# A nanobody against a Flavobacteriaceae AIG2-like protein, edit by edit

The target was a gamma-glutamylcyclotransferase AIG2-like domain-containing protein from Flavobacteriaceae.

Target sequence: MPTASNYLFVYGTLMQDFKNEMSQFLASHSQFIAHGYFTGKLYEVDGFPGAIPSDDEHEKVYGSVFKLHDINKVFEVLDAYEGIDKTSSEPDLYNRVLVDVSLDNKESLSCWVYIYNFPVDTLKRIPSGNYKSSI

Starting nanobody, numbered sequentially along the chain: QVQLVESGGGMVQPGGSLRLSCAASGFTFSHYFMSWVRRAPGKGPEWVSVINHKSTFISYADSVEGRFTISRDNAKNTLYLQMNSLKPEDTALYYCARGSPGNGIEGLSYWGQGTQVTVSS

The predicted pose of the binder on its target:
Amino acid sequence: MPTASNYLFVYGTLMQDFKNEMSQFLASHSQFIAHGYFTGKLYEVDGFPGAIPSDDEHEKVYGSVFKLHDINKVFEVLDAYEGIDKTSSEPDLYNRVLVDVSLDNKESLSCWVYIYNFPVDTLKRIPSGNYKSSI
Amino acid sequence: QVQLVESGGGMVQPGGSLRLSCAASGFTFSHYFMSWVRRAPGKGPEWVSVINHKSTFISYADSVEGRFTISRDNAKNTLYLQMNSLKPEDTALYYCARGSPGNGIEGLSYWGQGTQVTVSS
């Protein structure tokens, strides 16, 4: 199993368009590589999105790929933001997993992705797979 | 039906302290980021602070950092804002809101009715 990558795929409020504290943190500690997508479904979680993987190749979650500078430092901050706490028995809001991302240049890249970990059955689906800034 | 009910507002002199509470019901409180937002007289809404579901991420607006402390008690479904060293410019209607302002204040769909904080000599 692949266990390492220097790439992060973001599909929500960490994208540059959102211009918040955490998107600025990511931008200052990484290099934008490309836009892309992974096979999944996107949902609205009241001001931020949640995505889950899909077996249907027609379902896509679009986003941005960044190459991280100092991956351990960056993930320490981002994992705390996303509610990942390895010392807690409570379920995390997201799980950070490796996913194959299809880039705009038709290449595939193994990227870390924050996958939503709570039930989605009551959430509104975003069928476009694109999470839009309201700013 | 999502309900957010703020309390703890009032009048205080500059330099004083207040603690706001927000009682949440109608949703699984422990699954959501929670925010405080305020609206000063004649001004639009201003985000004040946010806390994630496990209190592992907390952020403040520059104007209140070092003076205000957000916290939550998931067992009691309650969000808190401890406000210290209050200034006249902190005078506002303070709202509890569900969610994170990562997509702007307009992305916060559920708000309480607000509790008034007035800081004057």

Every structure and binding outcome described here came from computation, and none was measured in an experiment.

Variant 1. F57W, in the binder's CDR2, was predicted to improve binding over the starting design. The phenylalanine had rested against target M22 and Y81, both in helices, and tryptophan kept those partners. Its broader ring probably covered the methionine and tyrosine side chains more fully. Elsewhere, binder S100 gained contact with target F48, which may also have contributed. This variant became the running best.

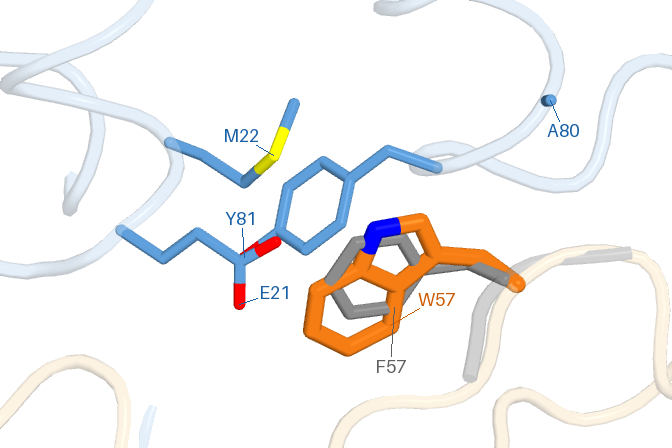
F57W is shown near target E21, M22, A80 and Y81, with the old side chain in gray, the new one in orange and target residues in blue. Here and below, any dashes link polar atoms that lie close in one sampled model; some don't hold up in repeat predictions, and the text doesn't count them.

Variant 2. With F33I in CDR1, computed binding went down sharply. Binder F33 had sat among target F48, Y81 and L93, whereas the isoleucine variant could not be placed reliably on the target. Isoleucine is hydrophobic too, but it is branched where phenylalanine is flat, suggesting that shape mattered here as well as nonpolar character. F33 was kept.

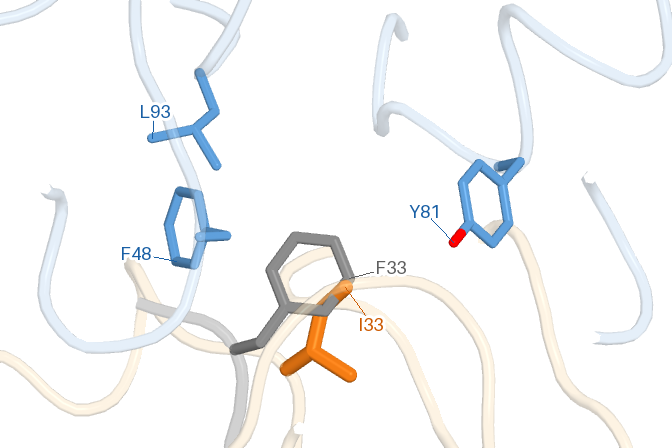
F33I is shown with target F48, Y81 and L93.

Variant 3. The CDR2 edit K54G was predicted to diminish binding greatly. The lysine had formed a salt bridge with target D92, lain against E90 and hydrogen-bonded to the backbone of G83, E90 and P91. With glycine, no trustworthy model of the complex emerged. Losing the positive charge beside an acidic target loop was a likely cause, and glycine may also have loosened CDR2. The lysine stayed.

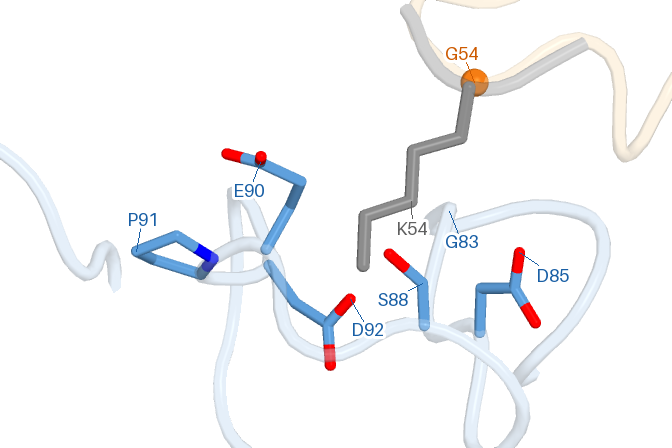
K54G is shown with target residues including G83, E90, P91 and D92.

Variant 4. N52V, also in CDR2, left computed binding about the same. The asparagine had hydrogen-bonded to the backbone of target A80 and Y81, while valine only grazed those residues and G83. Contacts also lapsed between binder F33 and target Y81, binder K54 and the target P91 backbone, and binder N103 and target S134. The contacts did not explain why these losses cost so little. The edit was not carried forward.

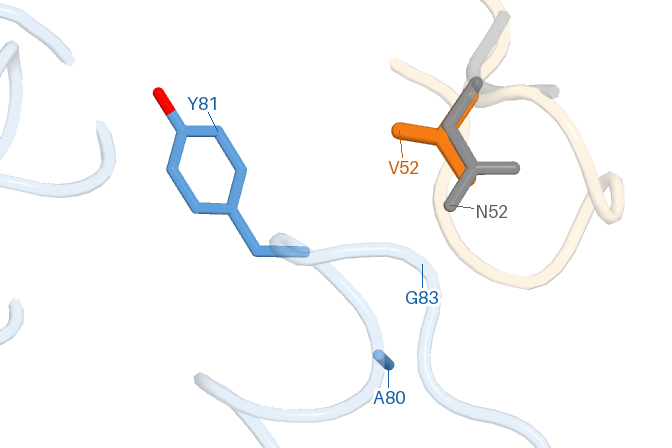
N52V is shown beside target A80, Y81 and G83.

Variant 5. For R98E in CDR3, the predicted effect was strongly negative. The arginine had made a salt bridge with D46, in a target loop, and the glutamate variant had no dependable binding position. Reversing the charge would put two carboxylates near each other, so an attraction had probably become a repulsion. The running best retained R98.

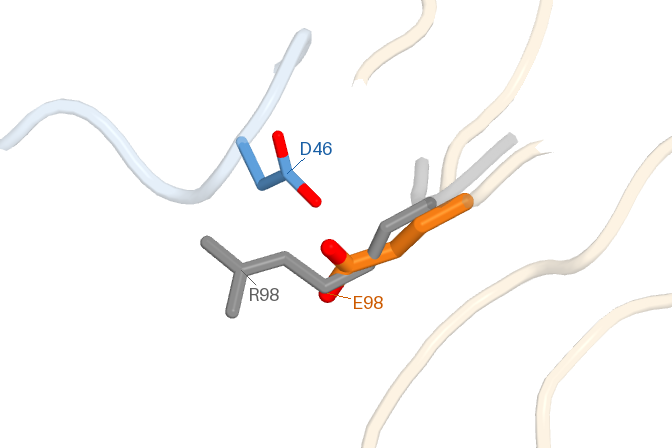
R98E is shown with target D46.

Variant 6. S109D, in CDR3, was predicted to boost binding. The serine had hydrogen-bonded to target D46 through its backbone and side chain, but aspartate made no lasting contact, and the binder shifted on the target. Binder Y32 gained a hydrogen bond to target D46 and contact with F48, while binder H31 reached target L93. In exchange, binder F33 left target F48, and binder K54 let go of target E90. The benefit therefore seemed indirect: an acidic residue may have been disfavored beside D46, encouraging an arrangement that engaged more of CDR1. S109D joined F57W in the running best.

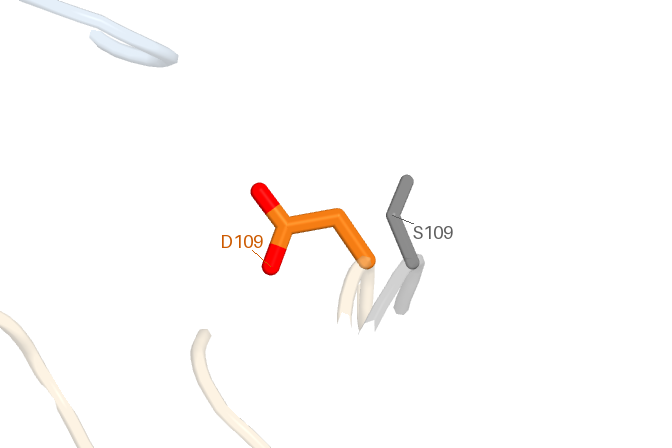
S109D is shown with the old binder laid onto the new pose and no target residue close enough to draw.

Variant 7. The variant carrying F33H in CDR1 was predicted to bind far more weakly. Phenylalanine now leaned only on target Y81. Histidine kept that contact and added hydrogen bonds to the same residue's backbone and side chain, but the binder moved again. Binder T28 gained hydrogen bonds to target D46 as binder Y32 lost one, binder H31 traded target F118 for F48, and binder H53 lost target L93. The new polar contacts apparently did not repay the disturbed packing, and the edit was dropped.

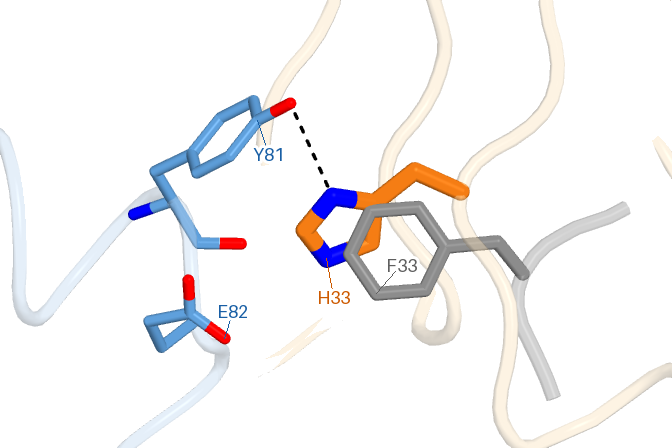
F33H is shown next to target Y81 and E82.

Variant 8. Computed binding went up with Y32H, in CDR1. The tyrosine had lain against target D46 and F48 and hydrogen-bonded to both the backbone and side chain of D46. Histidine preserved all of this except the side-chain bond, so the contacts alone did not account for the gain. The smaller ring may have fitted more comfortably against this target loop. Y32H was added to the running best.

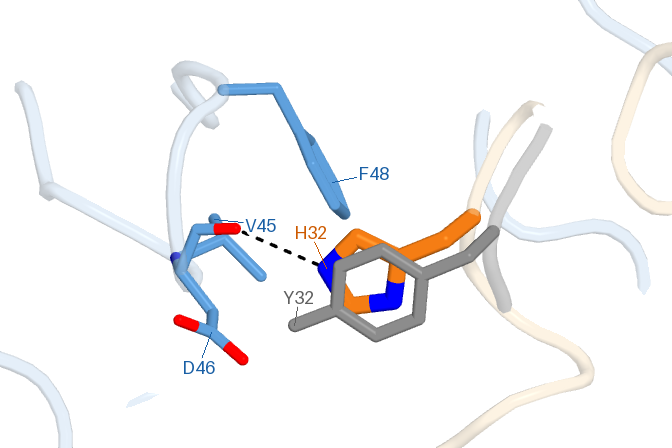
Y32H is shown with target V45, D46 and F48.

Variant 9. F33Y, in CDR1, was predicted to impair binding. Tyrosine maintained the phenylalanine's contact with target Y81 and added a hydrogen bond to its backbone. A hydroxyl needs room and must give up water when buried, and those costs may have exceeded the value of the bond. As with histidine, a more polar ring fared worse than phenylalanine, which stayed in place.

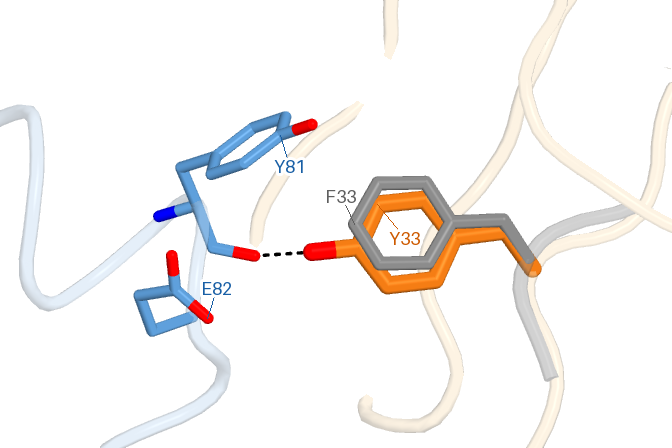
F33Y is shown beside target Y81 and E82.

Variant 10. The predicted effect of S100E, in CDR3, was positive. In the running best, the serine had no persistent contact with the target. Glutamate lay along target N20 and Y81 and formed a hydrogen bond with Y81. Its extra length probably bridged a gap, with the methylene groups supplying packing and the carboxylate suiting the tyrosine hydroxyl. The edit was carried forward with F57W, S109D and Y32H.

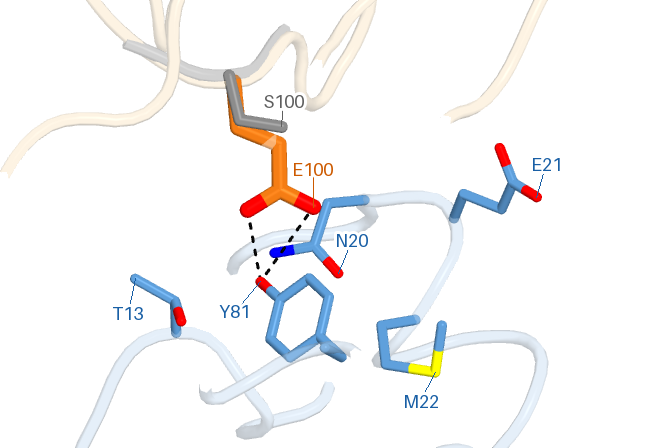
S100E is shown among target T13, N20, E21, M22 and Y81.

Variant 11. With R98N in CDR3, computed binding went down. The short, neutral asparagine lost the salt bridge to target D46 and found no stable replacement. Binder N103 also lost its backbone hydrogen bond with target K19. Binder H31 gained contact with target F48, and binder H32 a hydrogen bond to D46, evidently without making up the difference. Together with the larger penalty for glutamate, this suggested that positive charge mattered at position 98. Arginine was retained.

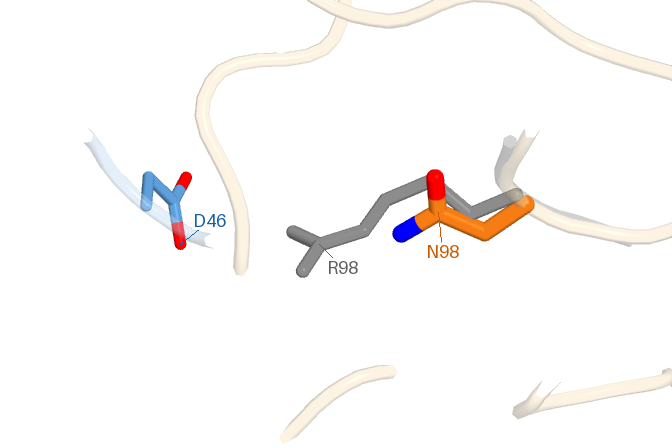
R98N is shown with target D46.

Variant 12. T56I, in CDR2, was predicted to leave binding essentially unchanged. Threonine had touched target A80 and hydrogen-bonded to its backbone. Isoleucine gave up that bond but spread across target A80, G83 and D85, while binder H53 lost its bond to the target E82 backbone. Wider packing seemed to offset the missing polar contacts. The running best kept threonine.

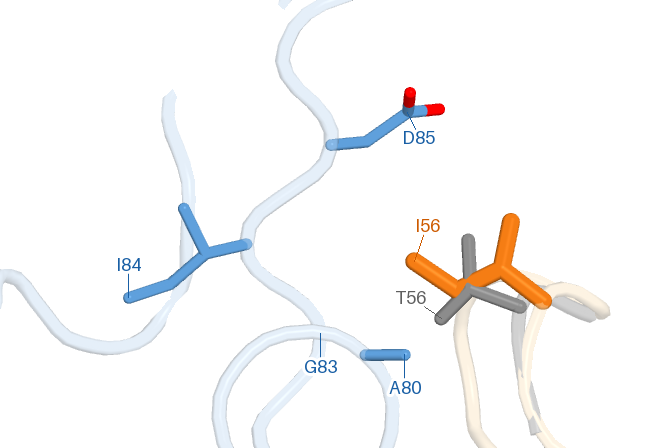
T56I is shown near target A80, G83, I84 and D85.

Variant 13. H32Y, which restored the original CDR1 residue, was predicted to diminish binding. Like histidine, tyrosine contacted target D46 and F48 and bonded to the D46 backbone. It also made hydrogen bonds to the target V45 backbone and the D46 side chain. The result agreed with variant 8: extra hydrogen bonds were a poor guide at this position, perhaps because the larger ring was harder to accommodate. H32 remained.

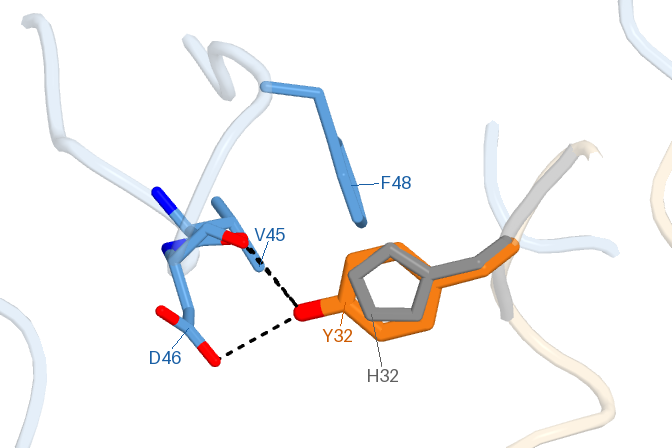
H32Y is shown with target V45, D46 and F48.

Variant 14. The predicted effect of F27Y, in CDR1, was neutral. Both phenylalanine and tyrosine only brushed target D46. The position seemed to lie at the rim of the interface, where an added hydroxyl could stay in water without helping or obstructing. The edit was not adopted.

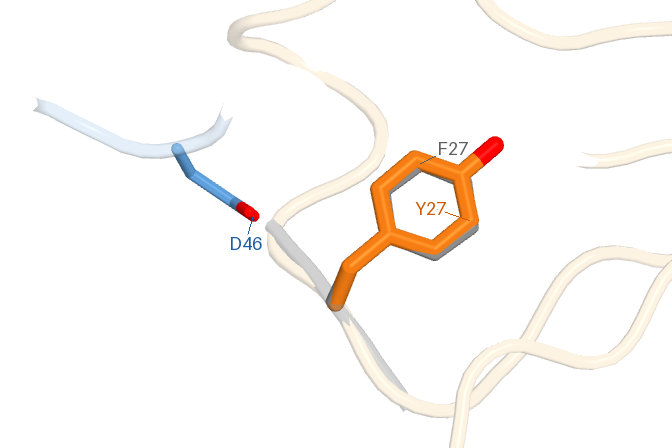
F27Y is shown alongside target D46.

Variant 15. The variant with E100D in CDR3 was predicted to bind more weakly. Aspartate kept the charge and the hydrogen bond to target Y81, but lost glutamate's packing against N20 and Y81. The backbone bond between binder N103 and target K19 also disappeared. Since aspartate is one methylene shorter, and serine had also fared worse than glutamate, reach appeared to matter here beyond charge alone. E100 was kept.

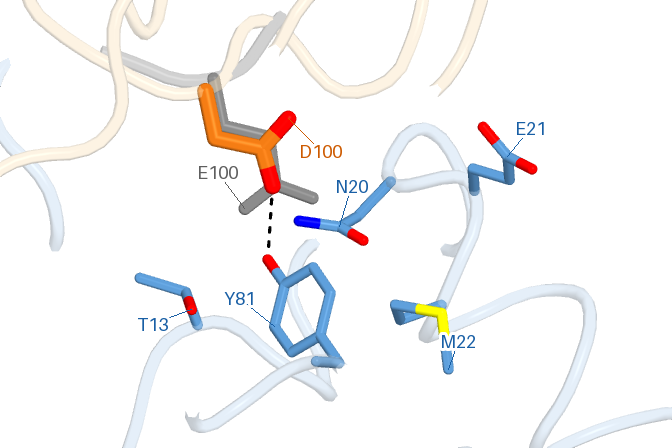
E100D is shown among target T13, N20, E21, M22 and Y81.

Variant 16. F33R, in CDR1, was predicted to impair binding severely. Phenylalanine had nestled against target Y81, but the arginine complex was too uncertain for its contacts to be read. A long, charged side chain was probably ill suited to a site that had favored a flat, nonpolar ring over every alternative tried. The running best was unchanged.

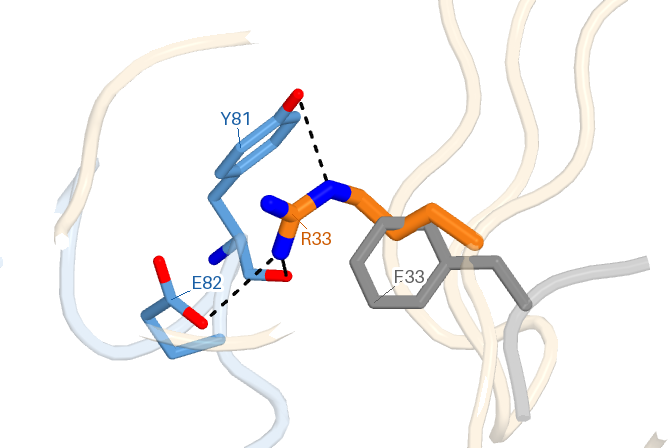
F33R is shown next to target Y81 and E82.

Variant 17. Computed binding went down steeply with N52S, in CDR2. Serine lost the asparagine's hydrogen bonds to the backbone of target A80 and Y81 and scarcely reached either residue. Other bonds rearranged: binder H53 released the target E82 backbone, binder K54 switched from the backbone of target G83 to that of E90 and P91, and binder H32 moved from the backbone of target D46 to its side chain. Valine had lost the same bonds at position 52 without a penalty, albeit in an earlier running best, so serine's smaller volume may have been the problem. N52 stayed.

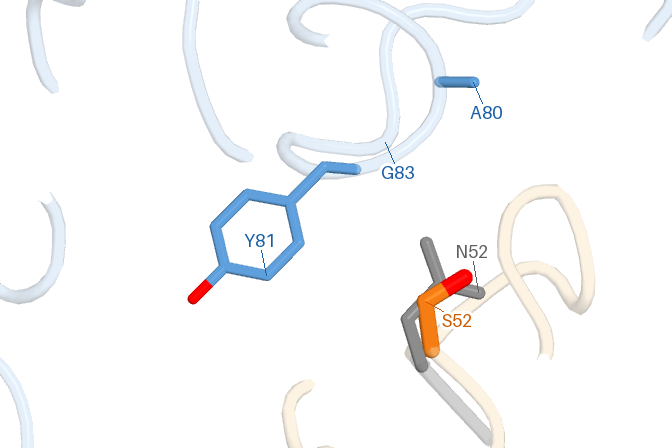
N52S is shown beside target A80, Y81 and G83.

Variant 18. H31W, in CDR1, made little difference to computed binding. Histidine had rested on target L93 and F118, and tryptophan extended that contact to V45 and F48. The contacts did not reveal why covering more hydrophobic surface brought no gain. The running best kept histidine.

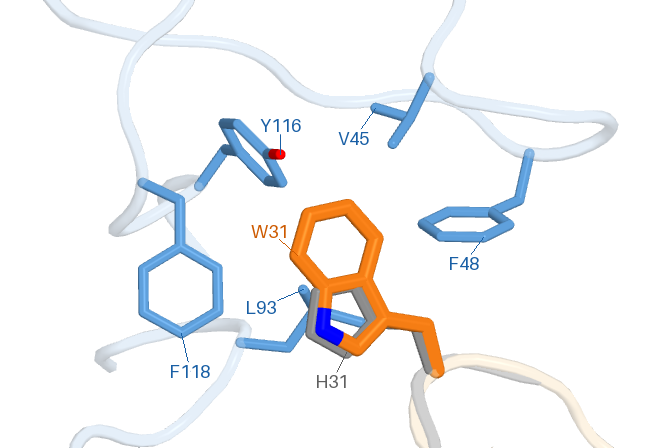
H31W is shown with target V45, F48, L93, Y116 and F118.

The best design overall was variant 10, which combined Y32H, F57W, S100E and S109D. It was predicted to bind far more tightly than the starting nanobody, and its interface was modelled with confidence.

Final sequence: QVQLVESGGGMVQPGGSLRLSCAASGFTFSHHFMSWVRRAPGKGPEWVSVINHKSTWISYADSVEGRFTISRDNAKNTLYLQMNSLKPEDTALYYCARGEPGNGIEGLDYWGQGTQVTVSS

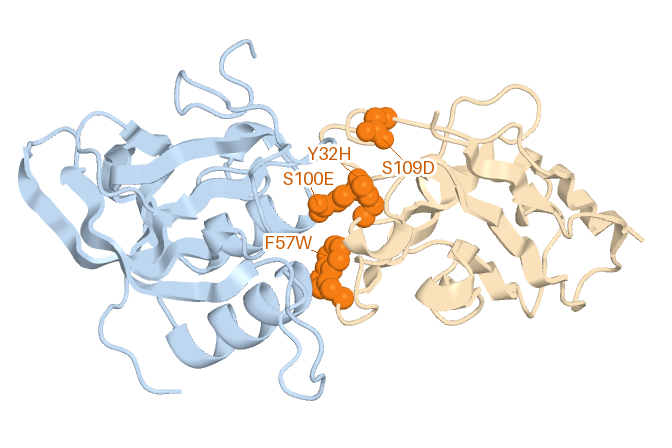
The whole final complex is shown with the target in pale blue, the binder in pale orange and the side chains that differ from the start as orange spheres.

Against this target, the predictions favored a binder that surrounded target Y81 with a nonpolar phenylalanine at position 33, a tryptophan at 57 that also covered target E21 and M22, and a glutamate at 100 long enough to lie against target N20. They also favored positive side chains opposite the acidic loops, with binder K54 facing target D92 and binder R98 facing target D46. Histidine was preferred to tyrosine at binder position 32, beside target D46 and F48. Aspartate was preferred to serine at binder position 109, apparently for its effect on how the nanobody sat.

Around these positions, binder N52, H53, K54 and T56 hydrogen-bonded to the target backbone from A80 to G83. Binder H31 covered target L93 and F118, while binder S59 and N103 bonded to target E21 and K19, respectively. There was some latitude, since F27Y, H31W, N52V and T56I were each roughly neutral where tried.

The predictions argued against replacing binder F33 with a branched, polar or charged residue, removing the positive side chain at 54 or 98, shrinking 52 to serine, or shortening 100. Added hydrogen bonds or broader contact did not reliably raise computed binding, so each edit was best judged by its fit and by what happened across the rest of the interface.